# Reading a minibinder's interface with a RidA family protein

A proline interrupts a helical stretch of this target, its nonpolar ring set among charged neighbors. The target is a RidA family protein from an Actinomycetes bacterium, and the binder is a 69-residue minibinder. All structures and binding outcomes here are computed, not measured.

Target sequence: MGKRGLGKVVHAGREMVWGKGAVAGGFVFLSGAEARADDTDDPVEGVAAQSELALERIKARLEEAGARLDDVVKFVWYLTDRALEQEFYAARDGWLARHAPKLLAERSYASTLLIVGLAKPEMLVEIDCIAWLGVDSRG

Starting binder: GKLTYSELMDVFMAIAIANYAAERAEDGEDDDEIAAFVKRPEKLDYDKKAMKYLTPEQQKTVLKYLAVN

Predicted starting complex, target first:
């Protein structure tokens, strides 16, 4: 089994010039998940809502790849402001407790948090994700 | 009242543990194994703050496995 792509990102009916991610060697590599409304280019309001939307997109894209949230081995969290950390953690871990309780309870993933600038000033959070399906085990 | 961040993280961990314990029970795992998992977080105080933020079903799951010897 070689490398395969997950298709192009679509915003407001337009295909972007980048993909959703790729599957190679049993790993799933997702493009950074943004918290923009699917039917517009505008981010949703607040770091909690943006984090939850980005995580929902990660979940959906993992499913397109044949993976689940429990297959995640690495998250990289990008925040634009240190002052948002506690609200972000609450949204993130609350979402994970509901949607990936095994992953959160076992802490079976690596995690890196960075404070960085993002592409638009209203973007507060972006999330990278790597998951592992095993040695091409799902087909 | 308003929870501190540390207290809120305890609530989310309790929810995760309750949800995953229920999944393990549905999968037919032994009660002793599930109870060991539920009891593993030594500092998690189910009784004080986290318990009241669990649904009744989640509370029942946690209480069941805390009572296993």
């Amino acid at each position: 089994m070689g490398k395969r792509g997950l298709g192009k990102v679509v915003h407001a009916g337009r295909e972007m010039v980048w993909g959703k991610g790729a599957v190679a060697g049993g790993f799933v590599f997702l493009s950074g998940a943004e918290a923009r409304a699917d039917d517009t280019d505008d981010p949703v309001e607040g770091v909690a809502a943006q984090s939850e939307l980005a995580l929902e997109r990660i979940k959906a894209r993992l499913e397109e790849a044949g993976a689940r949230l429990d297959d995640v081995v690495k998250f990289v969290w990008y925040l634009t402001d240190r002052a948002l950390e506690q609200e972000f953690y609450a949204a993130r871990d609350g979402w994970l407790a509901r949607h990936a309780p095994k992953l959160l309870a076992e802490r079976s993933y690596a995690s890196t948090l960075l404070i960085v600038g993002l592409a638009k000033p209203e973007m507060l959070v972006e999330i990278d994700c790597i998951a592992w399906l095993g040695v091409d085990s799902r087909g | 009242g308003k929870l501190t961040y540390s207290e809120l993280m305890d609530v989310f961990m309790a929810i995760a543990i309750a949800n995953y314990a229920a999944e393990r029970a549905e999968d037919g795992e032994d009660d002793d194994e599930i109870a060991a998992f539920v009891k593993r977080p030594e500092k998690l105080d189910y009784d004080k703050k986290a318990m009241k933020y669990l649904t009744p079903e989640q509370q029942k799951t946690v209480l069941k496995y805390l009572a296993v010897n």

Mutations always refer to the binder, and each mutant is built on the running best and compared with it. That role first falls to the starting design, which has no reliable placement on the target.

## 1. p.Leu8Val + p.Tyr20Gln

The predicted binding outcome for p.Leu8Val + p.Tyr20Gln is a loss. Both mutations reduce the nonpolar surface of helix 1, but neither design docks convincingly, so contacts cannot explain the difference. The starting design stays.

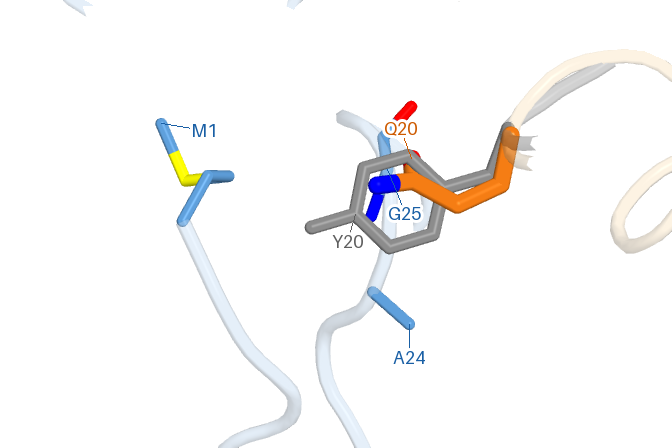
p.Tyr20Gln with target Met1, Ala24 and Gly25, the old binder overlaid on the new pose; close-ups show old side chains gray, new ones orange and target residues blue. In every panel, a dashed line is a polar contact in that particular model; a bond that most other predictions lack is treated as absent in the text.

## 2. p.Ile17Pro + p.Tyr20His + p.Glu23Asp

p.Ile17Pro + p.Tyr20His + p.Glu23Asp weakens predicted binding. Again there is no trustworthy pose to read. Proline lacks a backbone NH and may disrupt helix 1, though its two companions on that helix could also be responsible. None is kept.

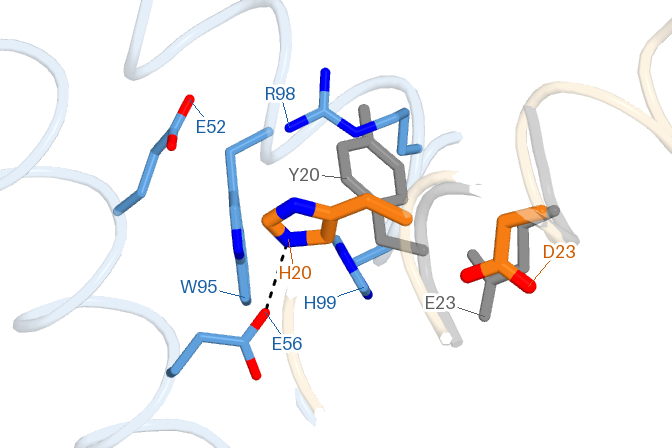
p.Tyr20His + p.Glu23Asp with target Glu52, Glu56, Trp95, Arg98 and His99, the old binder overlaid on the new pose.

## 3. p.Met9Ser + p.Phe12Tyr + p.Met13Arg

Predicted binding with p.Met9Ser + p.Phe12Tyr + p.Met13Arg improves, and a credible pose emerges. On binder helix 1, Tyr12 lies against the target's Ala90, Asp93 and Gly94, where the tiny alanine and glycine leave room for a ring. Binder Ser9 hydrogen-bonds to target Arg107. Binder Arg13 bonds to the backbone of target Ala105 and leans on Arg107 despite their shared positive charge.

Polar groups may specify one orientation better than the greasy originals, but the credit belongs to the set. This becomes the running best.

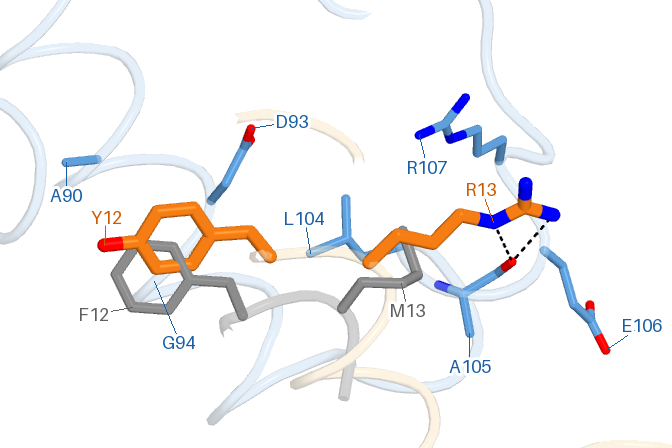
p.Phe12Tyr + p.Met13Arg with target Ala90, Asp93, Gly94, Leu104, Ala105, Glu106 and Arg107.

## 4. p.Tyr12Glu + p.Asn19Asp + p.Glu23Phe

Applied to the running best, p.Tyr12Glu + p.Asn19Asp + p.Glu23Phe is predicted to disfavor binding strongly. The pose becomes uncertain. Glutamate replaces the Tyr12 ring with a negative charge, plausibly repelled by target Asp93. Binder Asn19 had bonded to the backbone of target Ala97 and touched Pro101, and aspartate lacks its donor group. Binder Glu23 had only grazed that proline. The causes cannot be separated, and all three mutations are dropped.

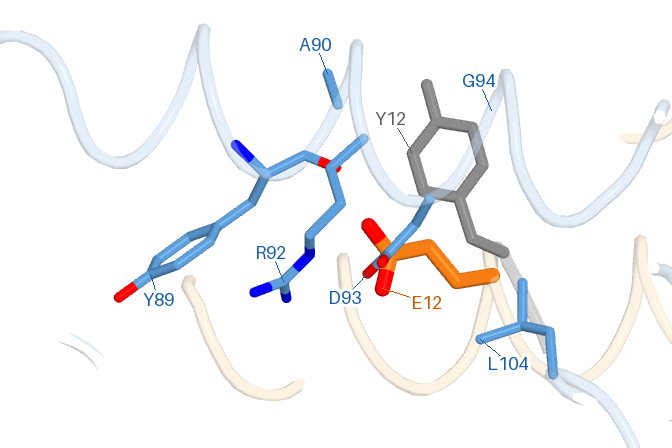
p.Tyr12Glu overlaid on the earlier pose, with target Tyr89, Ala90, Arg92, Asp93, Gly94 and Leu104.

## 5. p.Tyr5Ile + p.Lys43Asn

For p.Tyr5Ile + p.Lys43Asn, the computed binding outcome is a gain. Early in helix 1, Ile5 retains tyrosine's contact with target Tyr89 and adds Gln86, which also bonds to the backbone of binder Leu3. In helix 3, Asn43 brushes target Ala105, whereas lysine had no lasting partner. The binder gives up Ser9's bond to target Arg107 and Phe37's packing on Ala105, so the gain appears to be a trade. Both mutations carry forward.

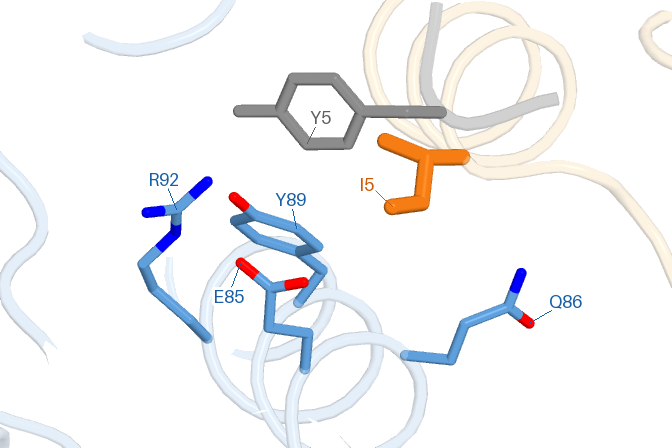
p.Tyr5Ile with target Glu85, Gln86, Tyr89 and Arg92.

## 6. p.Val11Ile + p.Phe37Ile + p.Met51Trp

p.Val11Ile + p.Phe37Ile + p.Met51Trp sharply weakens modelled binding, leaving no dependable pose. Binder Val11 and Met51 had no persistent target contact, and Phe37, in helix 2, only skimmed target Ala105. The old contacts therefore explain little; altered packing within the binder is one possibility. The running best stands.

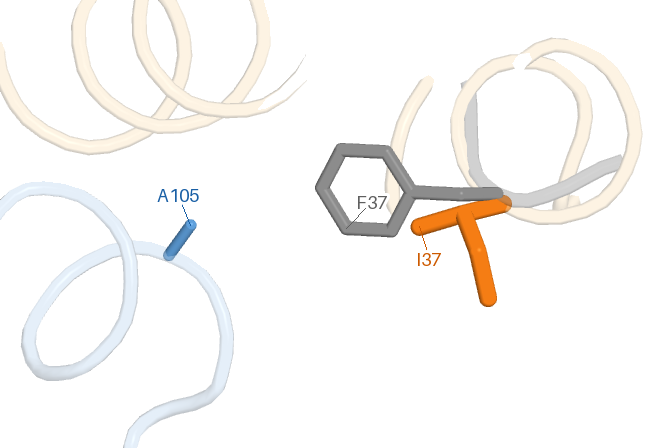
p.Phe37Ile overlaid on the earlier pose, with target Ala105.

## 7. p.Ile5Tyr + p.Tyr20Phe

Expected binding with p.Ile5Tyr + p.Tyr20Phe worsens. The restored Tyr5 touches target Tyr89 but not Gln86, and the bond from binder Leu3 to Gln86 disappears. Phe20, which is tyrosine minus its hydroxyl, still covers target Pro101 and Lys102. The visible losses cluster near position 5, though that does not establish the cause. Neither mutation is kept.

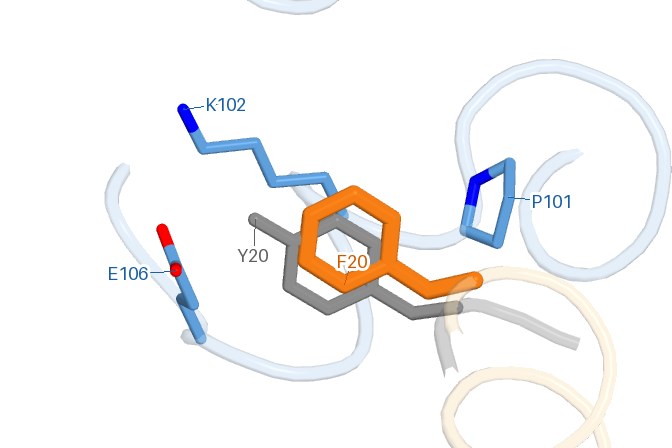
p.Tyr20Phe with target Pro101, Lys102 and Glu106.

## 8. p.Ile5Tyr + p.Tyr20Phe + p.Phe37Ile

On the running best, p.Ile5Tyr + p.Tyr20Phe + p.Phe37Ile heavily disfavors predicted binding. No reliable pose remains, and the mutant is discarded. It differs from mutant 7 only at position 37, so isoleucine appears costly in this background. Phenylalanine's faint contact with target Ala105 hardly accounts for so large an effect.

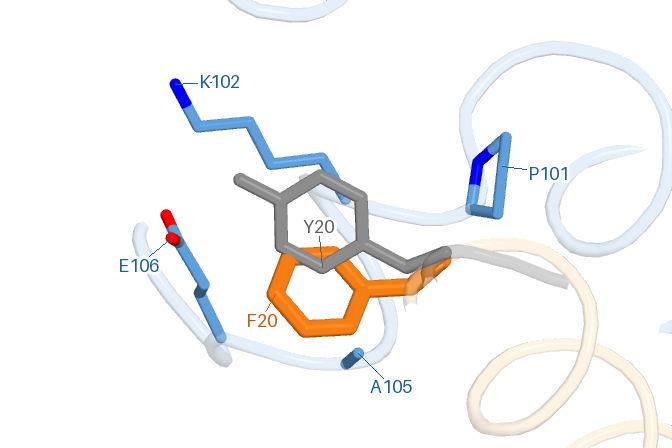
p.Tyr20Phe with target Pro101, Lys102, Ala105 and Glu106.

## 9. p.Ile5Tyr + p.Arg40Asn

The modelled binding outcome for p.Ile5Tyr + p.Arg40Asn is a wash. Tyr5 again keeps target Tyr89 and loses Gln86, while binder Arg13 gains packing against target Ala105. Loop position 40 has no stable partner as either residue. Tyrosine at position 5 is thus not always a liability, but the running best is unchanged.

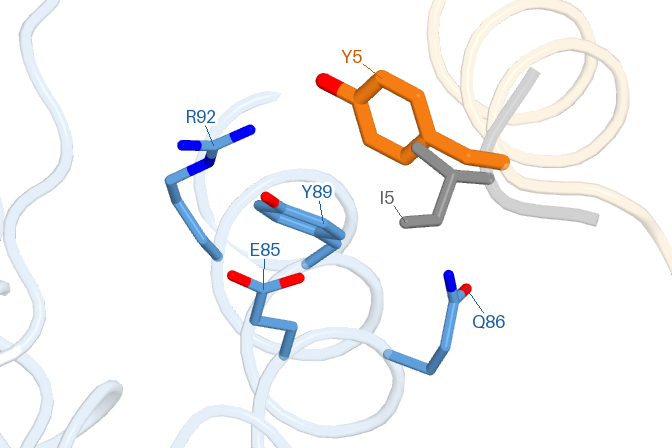
p.Ile5Tyr with target Glu85, Gln86, Tyr89 and Arg92.

## 10. p.Ile5Tyr + p.Tyr20Phe + p.Ala22Ser

p.Ile5Tyr + p.Tyr20Phe + p.Ala22Ser greatly weakens predicted binding, and the pose is no longer credible. The only addition to mutant 7 is Ser22, at a helix 1 position that had no regular target contact. Serine favors helices less than alanine does, which might matter in this already weakened background. The set is dropped.

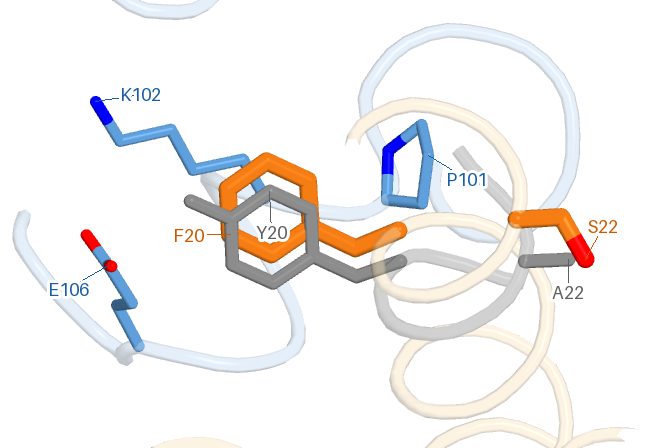
p.Tyr20Phe + p.Ala22Ser with target Pro101, Lys102 and Glu106.

## 11. p.Ile5Tyr + p.Asp47Leu + p.Met51Trp

Computed binding with p.Ile5Tyr + p.Asp47Leu + p.Met51Trp improves greatly. Where Ile5 met target Gln86 and Tyr89, Tyr5 now spreads over Gln86, Glu87 and Ala90. Binder Ser9 bonds to target Asp93, binder Arg13 reaches target Leu104, and binder Tyr20 adds target Ala105. The Leu3 backbone bond is lost.

Positions 47 and 51, in helix 3, make no sustained target contact before or after. Since Tyr5 brought no gain in mutants 7 to 10, nor Trp51 in mutant 6, the combination or Leu47 may matter, perhaps by repacking the binder. All three enter the running best.

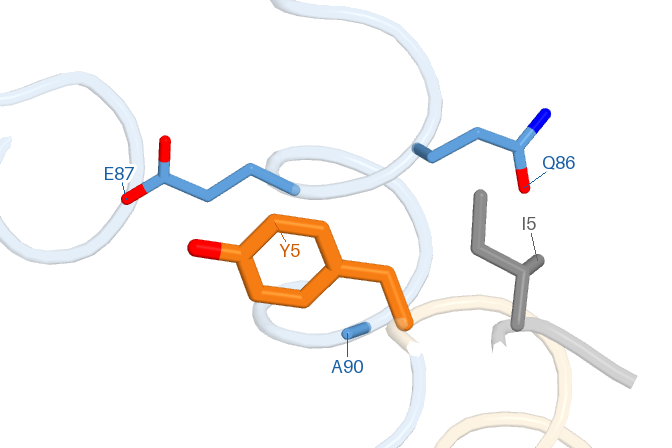
p.Ile5Tyr with target Gln86, Glu87 and Ala90, the old binder overlaid on the new pose.

## 12. p.Ala22Ser + p.Phe37Ile

Added to the running best, p.Ala22Ser + p.Phe37Ile favors binding in the prediction. Ile37 extends phenylalanine's contact with target Ala105 to Glu106, while Ser22 stays off the interface. Binder Arg13 forms a salt bridge with target Asp93, though it also nears the positive Arg92. Binder Glu23 escapes the like-charged target Asp70. In exchange, binder Ile15 and Ala16 lose packing on target Ala97 and Ala105, respectively.

Both mutations are kept. Each appeared harmful earlier, so their effects seem to depend on the surrounding sequence.

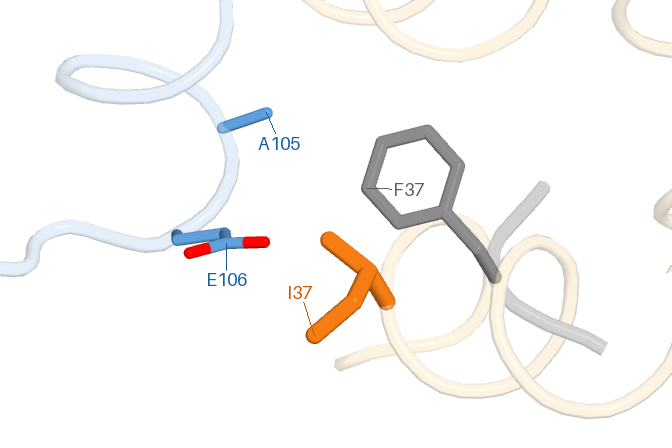
p.Phe37Ile with target Ala105 and Glu106.

## 13. p.Ile17Gln + p.Asn19His

The predicted binding outcome for p.Ile17Gln + p.Asn19His is a large loss, with no convincing pose. Binder Ile17 had only grazed target Ala105, although it may support the fold. Binder Asn19 had bonded to the target's Ala97 backbone beside Pro101, a geometry that bulkier histidine may not reproduce. This echoes mutant 4, but neither isolates position 19. The pair is dropped.

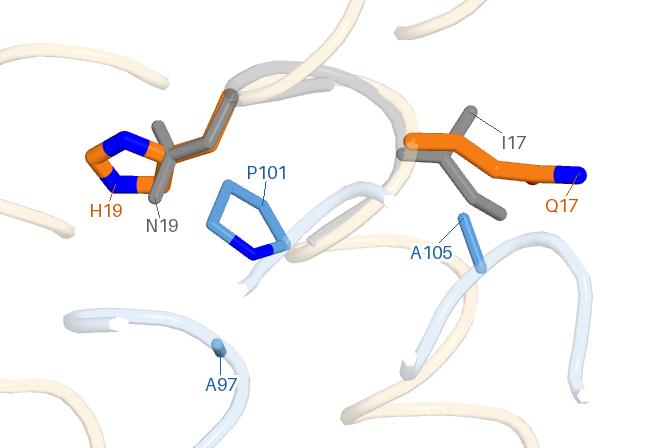
p.Ile17Gln + p.Asn19His with target Ala97, Pro101 and Ala105.

## 14. p.Tyr20Phe + p.Arg24Met

p.Tyr20Phe + p.Arg24Met leaves predicted binding essentially unchanged. Phe20 preserves the ring's packing across target Pro101, Lys102, Ala105 and Glu106. Glu106 loses both its hydrogen bond from binder Tyr20 and its salt bridge with binder Arg24, and Met24 finds no partner. These polar links may be worth little because water competes for them. The running best stays.

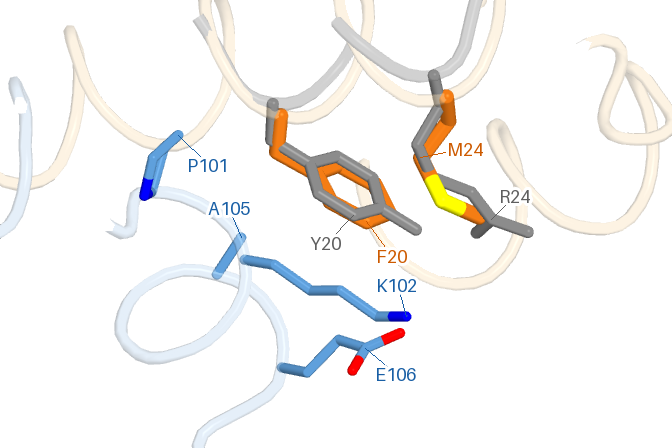
p.Tyr20Phe + p.Arg24Met with target Pro101, Lys102, Ala105 and Glu106.

## 15. p.Ile37Phe + p.Arg40Lys

Modelled binding with p.Ile37Phe + p.Arg40Lys worsens steeply. Phe37 merely skims target Ala105, where isoleucine had packed on Ala105 and Glu106. Binder Arg40 had by now gained a bond to the target's Glu106 backbone, and lysine fails to keep it despite its matching charge.

The binder shifts: its Tyr5 leaves target Glu87 and Ala90, and its Ser9 releases target Asp93. New packing by binder Arg13, Ile15 and Ala16 apparently cannot compensate. Neither mutation is kept.

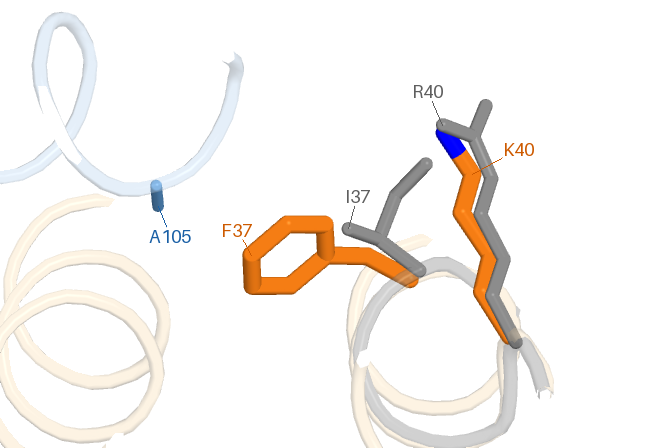
p.Ile37Phe + p.Arg40Lys with target Ala105, the old binder overlaid on the new pose.

## 16. p.Tyr20Phe + p.Arg40Asn + p.Val68Leu

Applied to the running best, p.Tyr20Phe + p.Arg40Asn + p.Val68Leu disfavors predicted binding. Phe20 keeps its packing without the bond to target Glu106. Asn40 loses arginine's backbone bond and only brushes target Arg107. Loop position 68 remains off the interface, and binder Arg24 gains contact with target Lys102.

Because mutant 14 tolerated Phe20, position 40 is the likeliest cause. Mutant 9 tolerated Asn40, but arginine had no bond to lose then. The set is dropped.

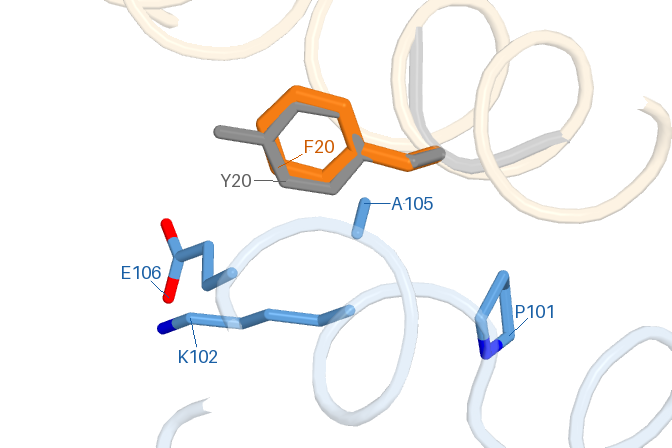
p.Tyr20Phe with target Pro101, Lys102, Ala105 and Glu106.

## What this target wants

Mutant 12 is the best design overall, with a confidently modelled interface and far better predicted binding than the start.

Final binder: GKLTYSELSDVYRAIAIANYASERAEDGEDDDEIAAIVKRPENLDYLKKAWKYLTPEQQKTVLKYLAVN

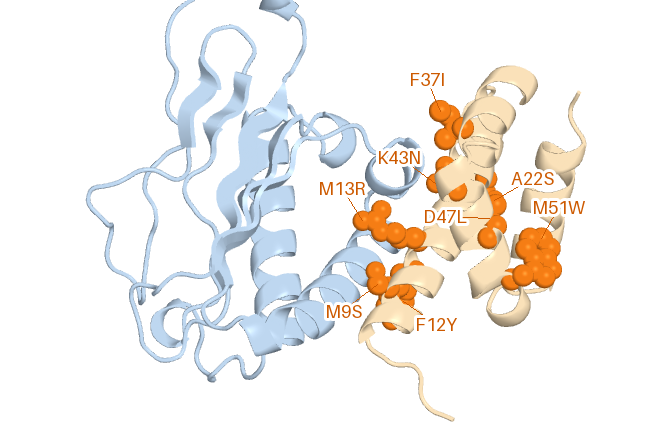
The final complex, target pale blue and binder pale orange, with side chains that differ from the start as orange spheres.

The predictions favor a binder helix laid along the target's helical surface. Aromatic rings suit binder position 5 over target Gln86, Glu87 and Ala90, position 12 over Ala90 to Gly94, and position 20 over Pro101 to Glu106, where the hydroxyl appears optional. Binder Leu8 and the small Ala16 supply nonpolar packing between them.

The favored polar partners are binder Ser9 and Arg13 for target Asp93, and binder Asn19, Arg40 and Asn43 for the target backbone at Ala97, Glu106 and Ala105, respectively. Compact, nonpolar Ile37 suits the binder in this final setting, with Leu47 and Trp51 possibly helping indirectly.

The predictions argue against an acid at binder position 12, replacing Asn19, or giving up Arg40 once it bonds to the target. Each warning comes from combined mutations, so it is best treated as a hypothesis to test in the design at hand.